Reading a nanobody interface on a DUF5615 protein

The surface this nanobody covers on its target, a DUF5615 domain-containing protein from Alphaproteobacteria, spans helices, strands and nearby loops. It offers a tryptophan and some valines among charged aspartates and arginines.

The target sequence is: MSRRKSSIPFFTDNDVPDDVGRFLWDSGHDVTRLRDVMLDSSADPVVAAACRQQGLVLITHNVKHFRAIVRDHEVTRGQVDTLNRIEMGCKQIRSKARMEAALSLIEAEWARAEAQKTGMRIWIGDEVIRIHR

The starting binder, a 123-residue nanobody, is: EVQLVESGGGLVQPGGSLRLSCAASGFTSSIIRHIGWVRRAPGKGEELVARMIANGGSTYYADSVKGRFTISADISKNTAYLQMNSLRVEDTAVYYCARPAFGGASSGAFDIWGQGTLVTVSS

Predicted structure:
Amino acid sequence: MSRRKSSIPFFTDNDVPDDVGRFLWDSGHDVTRLRDVMLDSSADPVVAAACRQQGLVLITHNVKHFRAIVRDHEVTRGQVDTLNRIEMGCKQIRSKARMEAALSLIEAEWARAEAQKTGMRIWIGDEVIRIHR
Amino acid sequence: EVQLVESGGGLVQPGGSLRLSCAASGFTSSIIRHIGWVRRAPGKGEELVARMIANGGSTYYADSVKGRFTISADISKNTAYLQMNSLRVEDTAVYYCARPAFGGASSGAFDIWGQGTLVTVSS
Repeated sequence: MSRRKSSIPFFTDNDVPDDVGRFLWDSGHDVTRLRDVMLDSSADPVVAAACRQQGLVLITHNVKHFRAIVRDHEVTRGQVDTLNRIEMGCKQIRSKARMEAALSLIEAEWARAEAQKTGMRIWIGDEVIRIHR
Repeated sequence: EVQLVESGGGLVQPGGSLRLSCAASGFTSSIIRHIGWVRRAPGKGEELVARMIANGGSTYYADSVKGRFTISADISKNTAYLQMNSLRVEDTAVYYCARPAFGGASSGAFDIWGQGTLVTVSS
């Protein structure tokens, strides 16, 4: 199974340390940093919309704000929002180590989400990784 | 392993047009979201001609080609393009497509390179 895997199109929020993005990049994935394509002051709803439009997987430590944005979008549209995202619920200093531990699981879940045309949502805590379907 | 392969080079008269293609191959399909075109003229160093980040979310063009060249990509075909119009003799060069390194939008660094395709502009 590991001989062929899709490159995942990650998008890192400014609160994600660069060593996370570099690890994912070195692991064969595509990584876009928010600061390279948008103003640092861009509002979180604008970031979420851009990720939806381009099919990107948002990585962020700002978990509660993006959960609220997703809930509001679902209410406004009357539909389930499938914003692809990795929610970093760990300490920022641990972000790279936690991403290293989670990467194989993220890759497997992405393959499933692409095949089923569903969203991917994974929460990464200091000790636990949760997949939300 | 990812590879980039250029095509579309050739001989053209001044004022003409060419479209270069850069196809990514291997086991990743998203590499084309970030691409650059670099050229090397005989006896000269390398010049970054154009660069696209995040499938066009950010673009750069050298002053020497602005208004004449257009970078684009078709992610579904994993192929990037450089449309070159109003070609001049000084555009004669080997053109390479390359993937920007992580953080390379500001540094100009590239970590994967194609083999190059020759463009000759002469009467």

Every structure and binding effect here is computed, with nothing measured. Numbering runs sequentially along each chain rather than following an antibody scheme. Each variant alters the binder's recognition loops, CDR1 to CDR3, and is compared with the best design so far.

With methionine in place of Ser30 and valine in place of Phe102, would the binder hold on more firmly? No, probably less firmly, the prediction says. In the starting design, Ser30 in CDR1 hydrogen-bonds to the backbone of target Ser7, while Phe102 in CDR3 lies against target Asp18, Gly21, Arg22, Trp25, Val31 and Arg33. The variant cannot be placed reliably, so its contacts are unknown.

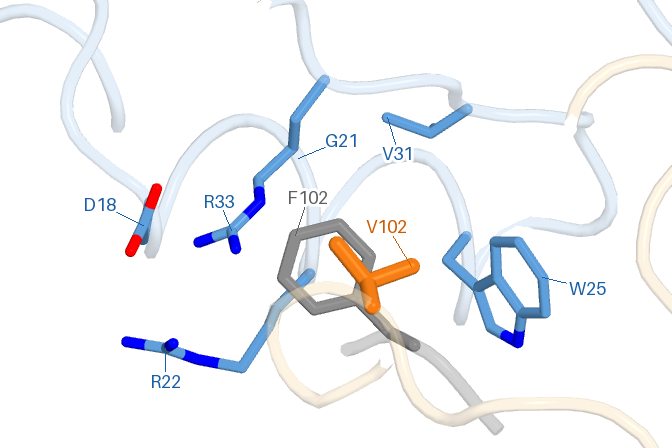
Valine in place of Phe102 near target Asp18 and Trp25, with the old side chain gray, the new one orange and target residues blue. Dashes in these pictures mark polar contacts in a single prediction; only those that persist from model to model count as bonds in the text.

What does tyrosine in place of Phe102 do to binding? Predicted binding becomes stronger. The ring keeps its neighbors and adds hydrogen bonds to the side chain and backbone of target Asp18, plausibly outweighing some packing lost by binder Thr28 and Arg33. Tyr102 carries forward.

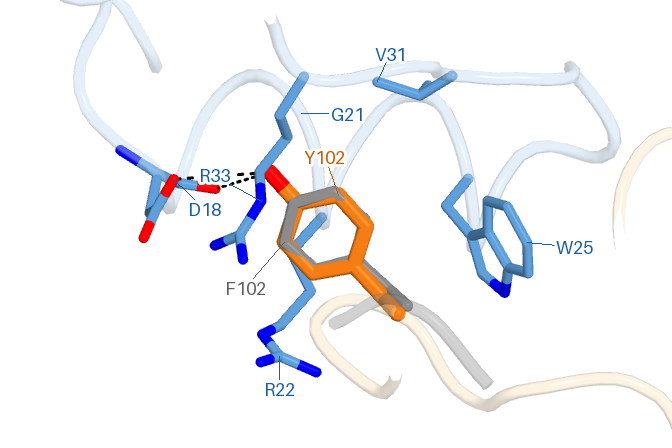
Tyrosine in place of Phe102, with target Asp18, Arg22 and Trp25.

Does leucine in place of Gly57 make binding tighter, looser or the same? Tighter, as modelled. Glycine at this CDR2 position only grazes target Val37, whereas leucine rests against target Val37, Ala50 and Gln54, likely burying more nonpolar surface. Leu57 is kept.

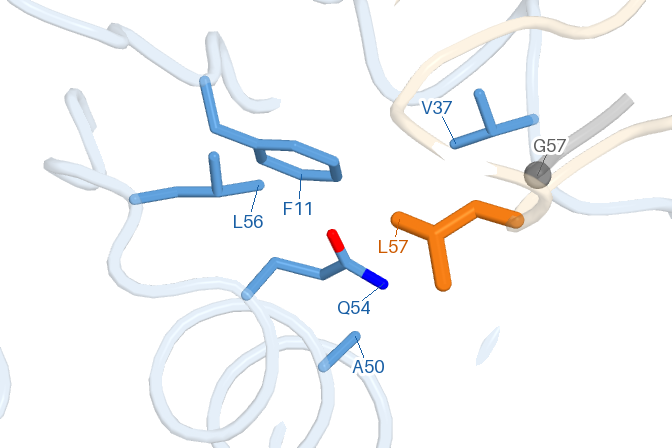
Leucine in place of Gly57, with target Val37, Ala50 and Gln54.

Do isoleucine in place of Ser58 and arginine in place of Tyr102 hurt binding? Yes, predicted binding suffers badly. Ser58 normally sits against target Val37, and the variant has no dependable pose. A positive charge at 102 might be repelled by target Arg22 and Arg33, but the two replacements cannot be judged separately.

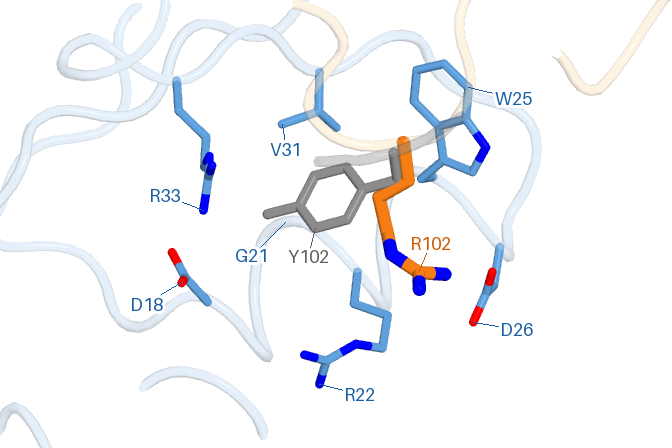
Arginine in place of Tyr102, with target Asp18, Arg22 and Arg33.

What happens with valine alone in place of Tyr102? Computed binding gets far weaker. Valine reaches only target Trp25, giving up the bonds to target Asp18 and the rest of the ring's packing. A small hydrophobic side chain apparently cannot fill this site.

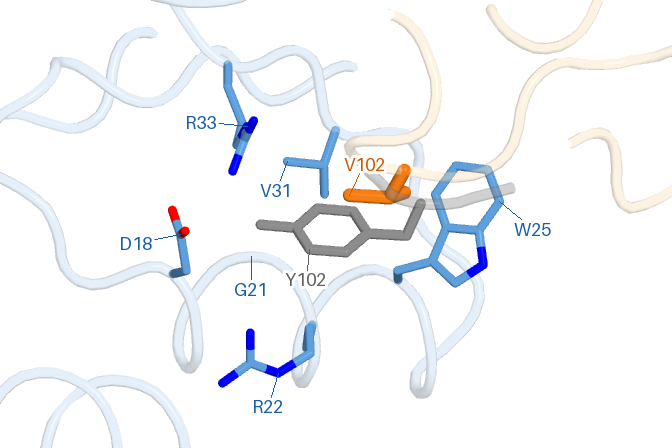
Valine in place of Tyr102, with target Asp18, Trp25 and Val31.

Does a variant with serine in place of Arg33 and aspartate in place of Ile53 outperform the best design so far? No, it is predicted to underperform. Binder position 33 trades a hydrogen bond to target Gln54 for one to target Asp30. Aspartate scarcely meets target Val37, where isoleucine made a nonpolar contact. Either change could be responsible.

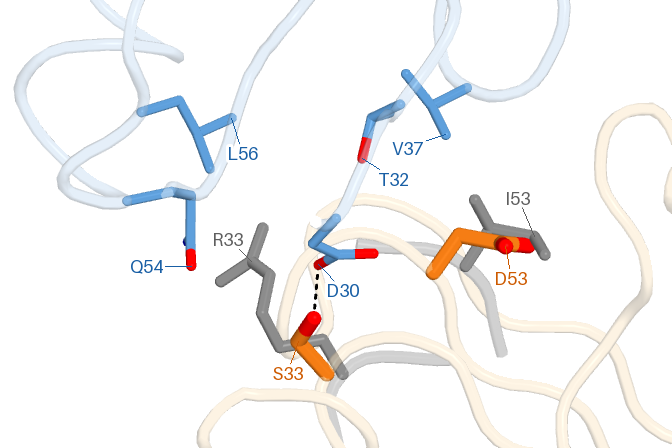
Serine in place of Arg33 and aspartate in place of Ile53, with target Asp30, Val37 and Gln54.

With asparagine in place of His34 and glycine in place of Leu57, would the grip be firmer? No, the modelled grip is much weaker. Asparagine preserves the hydrogen bond to target Asp30 but not histidine's packing there. Glycine gives up all of leucine's contacts, and binder Ala54 loses its packing against target Thr32.

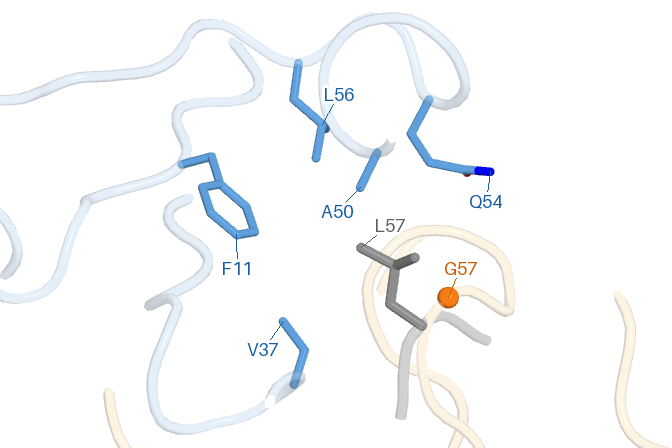
Glycine in place of Leu57, with target Val37, Ala50 and Gln54.

What follows from glutamine in place of Phe27 and glycine in place of Ala54? Binding is expected to strengthen, and both replacements are kept. Position 27 only brushes target Arg4 either way. Position 54 exchanges packing against target Thr32 for a backbone hydrogen bond to target Gln54. Binder His34 gains contacts with target Trp25, Val31 and Thr32, while binder Leu57 leaves target Ala50 and Gln54. Losing a methyl group may let the loops settle differently, though neither replacement is tested alone.

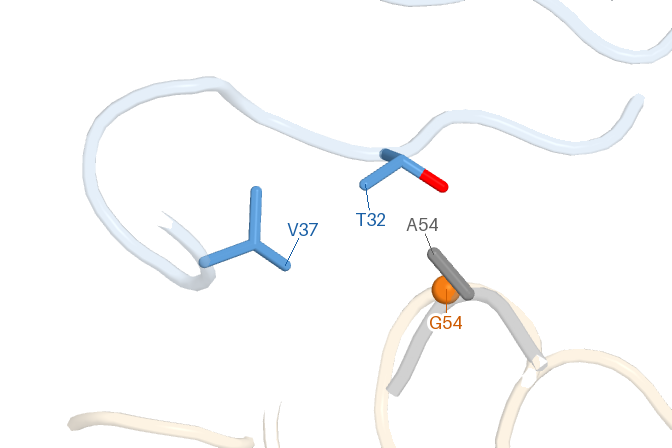
Glycine in place of Ala54, with target Thr32 and Val37.

Is binding tighter, looser or the same with asparagine in place of Gly103? About the same, by prediction. This CDR3 glycine skims target Arg33, and asparagine adds only a glancing contact with target Arg22. Glycine stays.

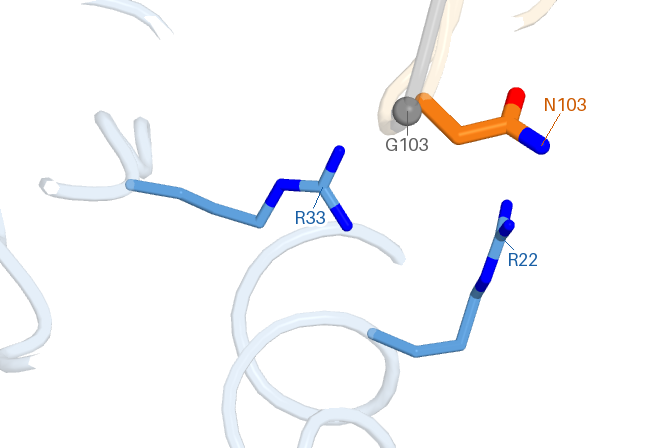
Asparagine in place of Gly103, with target Arg22 and Arg33.

Do asparagine in place of Arg33 and histidine in place of Tyr102 harm binding? Yes, the computed loss is large. Binder position 33 still hydrogen-bonds to target Asp30 but loses its salt bridge, the pairing of opposite charges. Both it and binder Gly54 lose their bonds to target Gln54. Histidine keeps tyrosine's packing without the bonds to target Asp18, so several lost polar contacts may contribute.

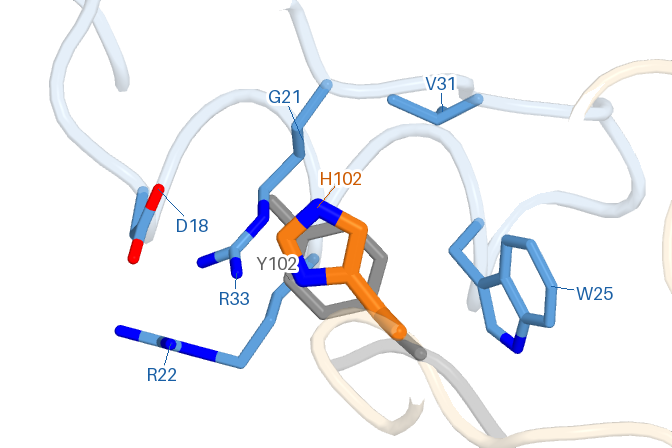
Histidine in place of Tyr102, with target Asp18, Arg22 and Trp25.

What happens with tyrosine in place of Ile53 and asparagine in place of Tyr102? Predicted binding falls sharply. Despite its bulk, tyrosine hardly engages target Val37, and asparagine reduces the broad contact at 102 to a light touch on target Arg22 and Trp25. Binder Ala105 also leaves target Asp36, and new contacts from binder Thr28 to target Ser6 and Ser7 apparently cannot compensate.

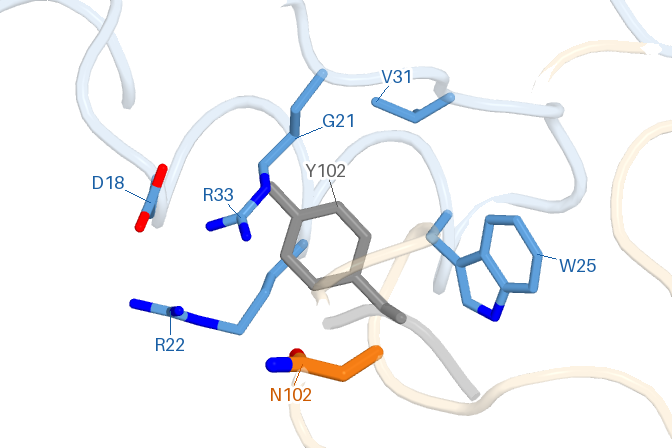
Asparagine in place of Tyr102, with target Arg22 and Trp25.

Does threonine in place of His34 beat the best design so far? No, it falls far short in the prediction. Threonine retains the hydrogen bond to target Asp30, but loses the one to the backbone of target Val31 and the packing against target Trp25, Asp30 and Thr32. Contacts around target Gln54 also rearrange. As with asparagine earlier, the Asp30 bond alone seems a poor substitute for histidine's ring.

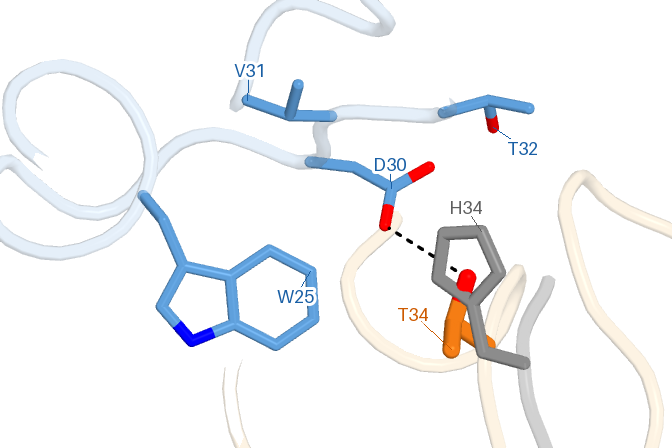
Threonine in place of His34, with target Trp25, Asp30, Val31 and Thr32.

Would leucine in place of Thr28 give a firmer hold? No, the modelled hold is about as firm as before. The hydrogen bond to target Ser7 disappears and leucine finds no lasting partner, suggesting that this CDR1 contact matters little. Threonine stays.

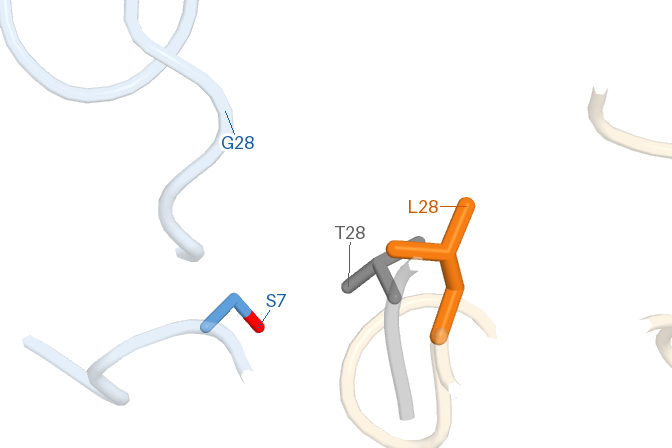
Leucine in place of Thr28, with target Ser7 and Gly28.

What is the consequence of restoring phenylalanine in place of Tyr102? Very little for predicted binding, so tyrosine remains. The ring's packing survives, the bonds to target Asp18 go, and binder Ser106 gains a hydrogen bond to target Arg33. Tyrosine's earlier advantage seems to depend on the surrounding design.

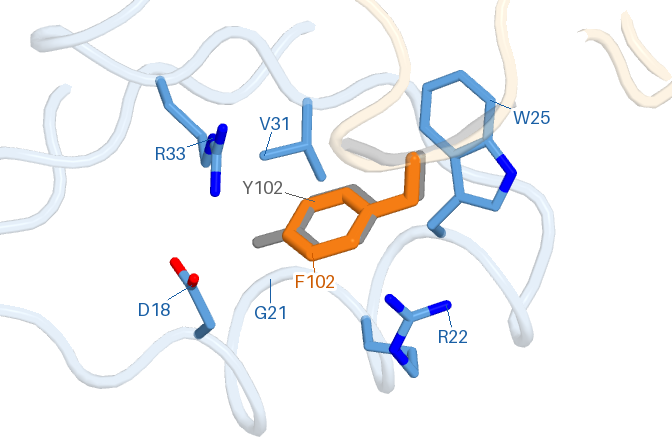
Phenylalanine in place of Tyr102, with target Asp18, Trp25 and Arg33.

Does tyrosine in place of Ala101 leave binding tighter, looser or the same? Looser, as computed. Alanine in CDR3 lightly touches target Trp25, and the much larger ring only skirts target Arg22 and Trp25. These contacts do not explain the loss.

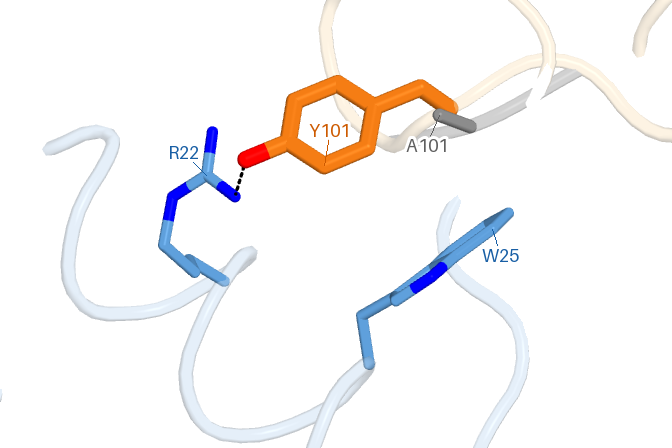
Tyrosine in place of Ala101, with target Arg22 and Trp25.

Does asparagine in place of Leu57 hurt binding? Yes, severely in the prediction. The binder adopts a different pose, with position 57 leaving target Val37 for faint contacts with target Ser7 and Asp30. The two side chains are similar in size, so a polar amide probably suits the original nonpolar patch poorly.

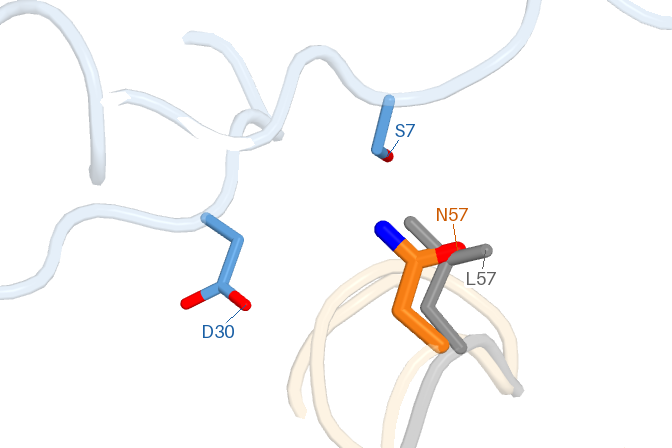
Asparagine in place of Leu57, with target Ser7 and Asp30 and the old binder laid onto the new pose.

What happens with isoleucine in place of Thr28 and threonine in place of Pro100? Expected binding is roughly unchanged, and neither is kept. Position 28 again loses its bond to target Ser7, position 100 remains at the fringe of target Trp25, and binder Asn55 gains a backbone hydrogen bond to target Gln54.

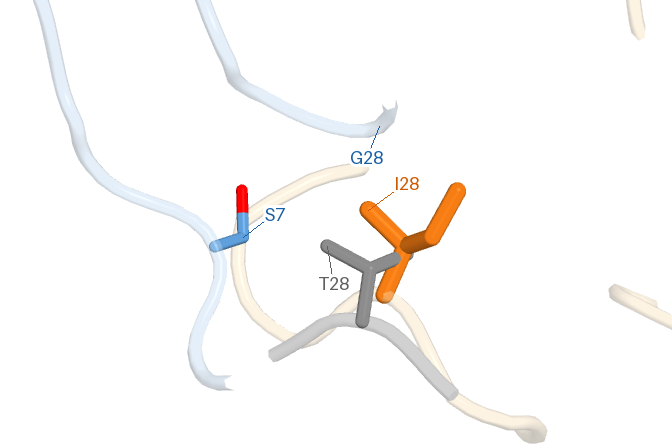
Isoleucine in place of Thr28, with target Ser7 and Gly28.

The best design overall carries Gln27, Gly54, Leu57 and Tyr102. It is predicted to bind far better than the start, with a confidently modelled interface.

Its sequence is: EVQLVESGGGLVQPGGSLRLSCAASGQTSSIIRHIGWVRRAPGKGEELVARMIGNGLSTYYADSVKGRFTISADISKNTAYLQMNSLRVEDTAVYYCARPAYGGASSGAFDIWGQGTLVTVSS

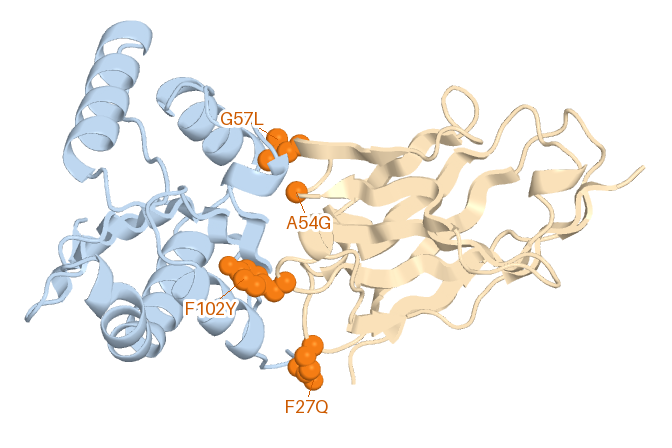
The final complex, with the target pale blue, the binder pale orange and side chains that differ from the start as orange spheres.

For this target, the predictions favor a large aromatic ring at binder position 102, tyrosine or, in the final setting, phenylalanine, spanning the site around target Trp25. They favor histidine at 34, which combines packing with hydrogen bonds along the target strand, and leucine at 57 against target Val37. Binder Arg33 opposite target Asp30, binder Ile53 beside target Val37, and binder Gly54 with Gln27 are also favored, though that evidence comes only from paired replacements.

Binder positions 28, 100 and 103 tolerate the replacements tried without predicted benefit. The changes the predictions argue against are small side chains at 102, a small polar substitute for His34, a polar amide at 57 and a bulky ring at 101.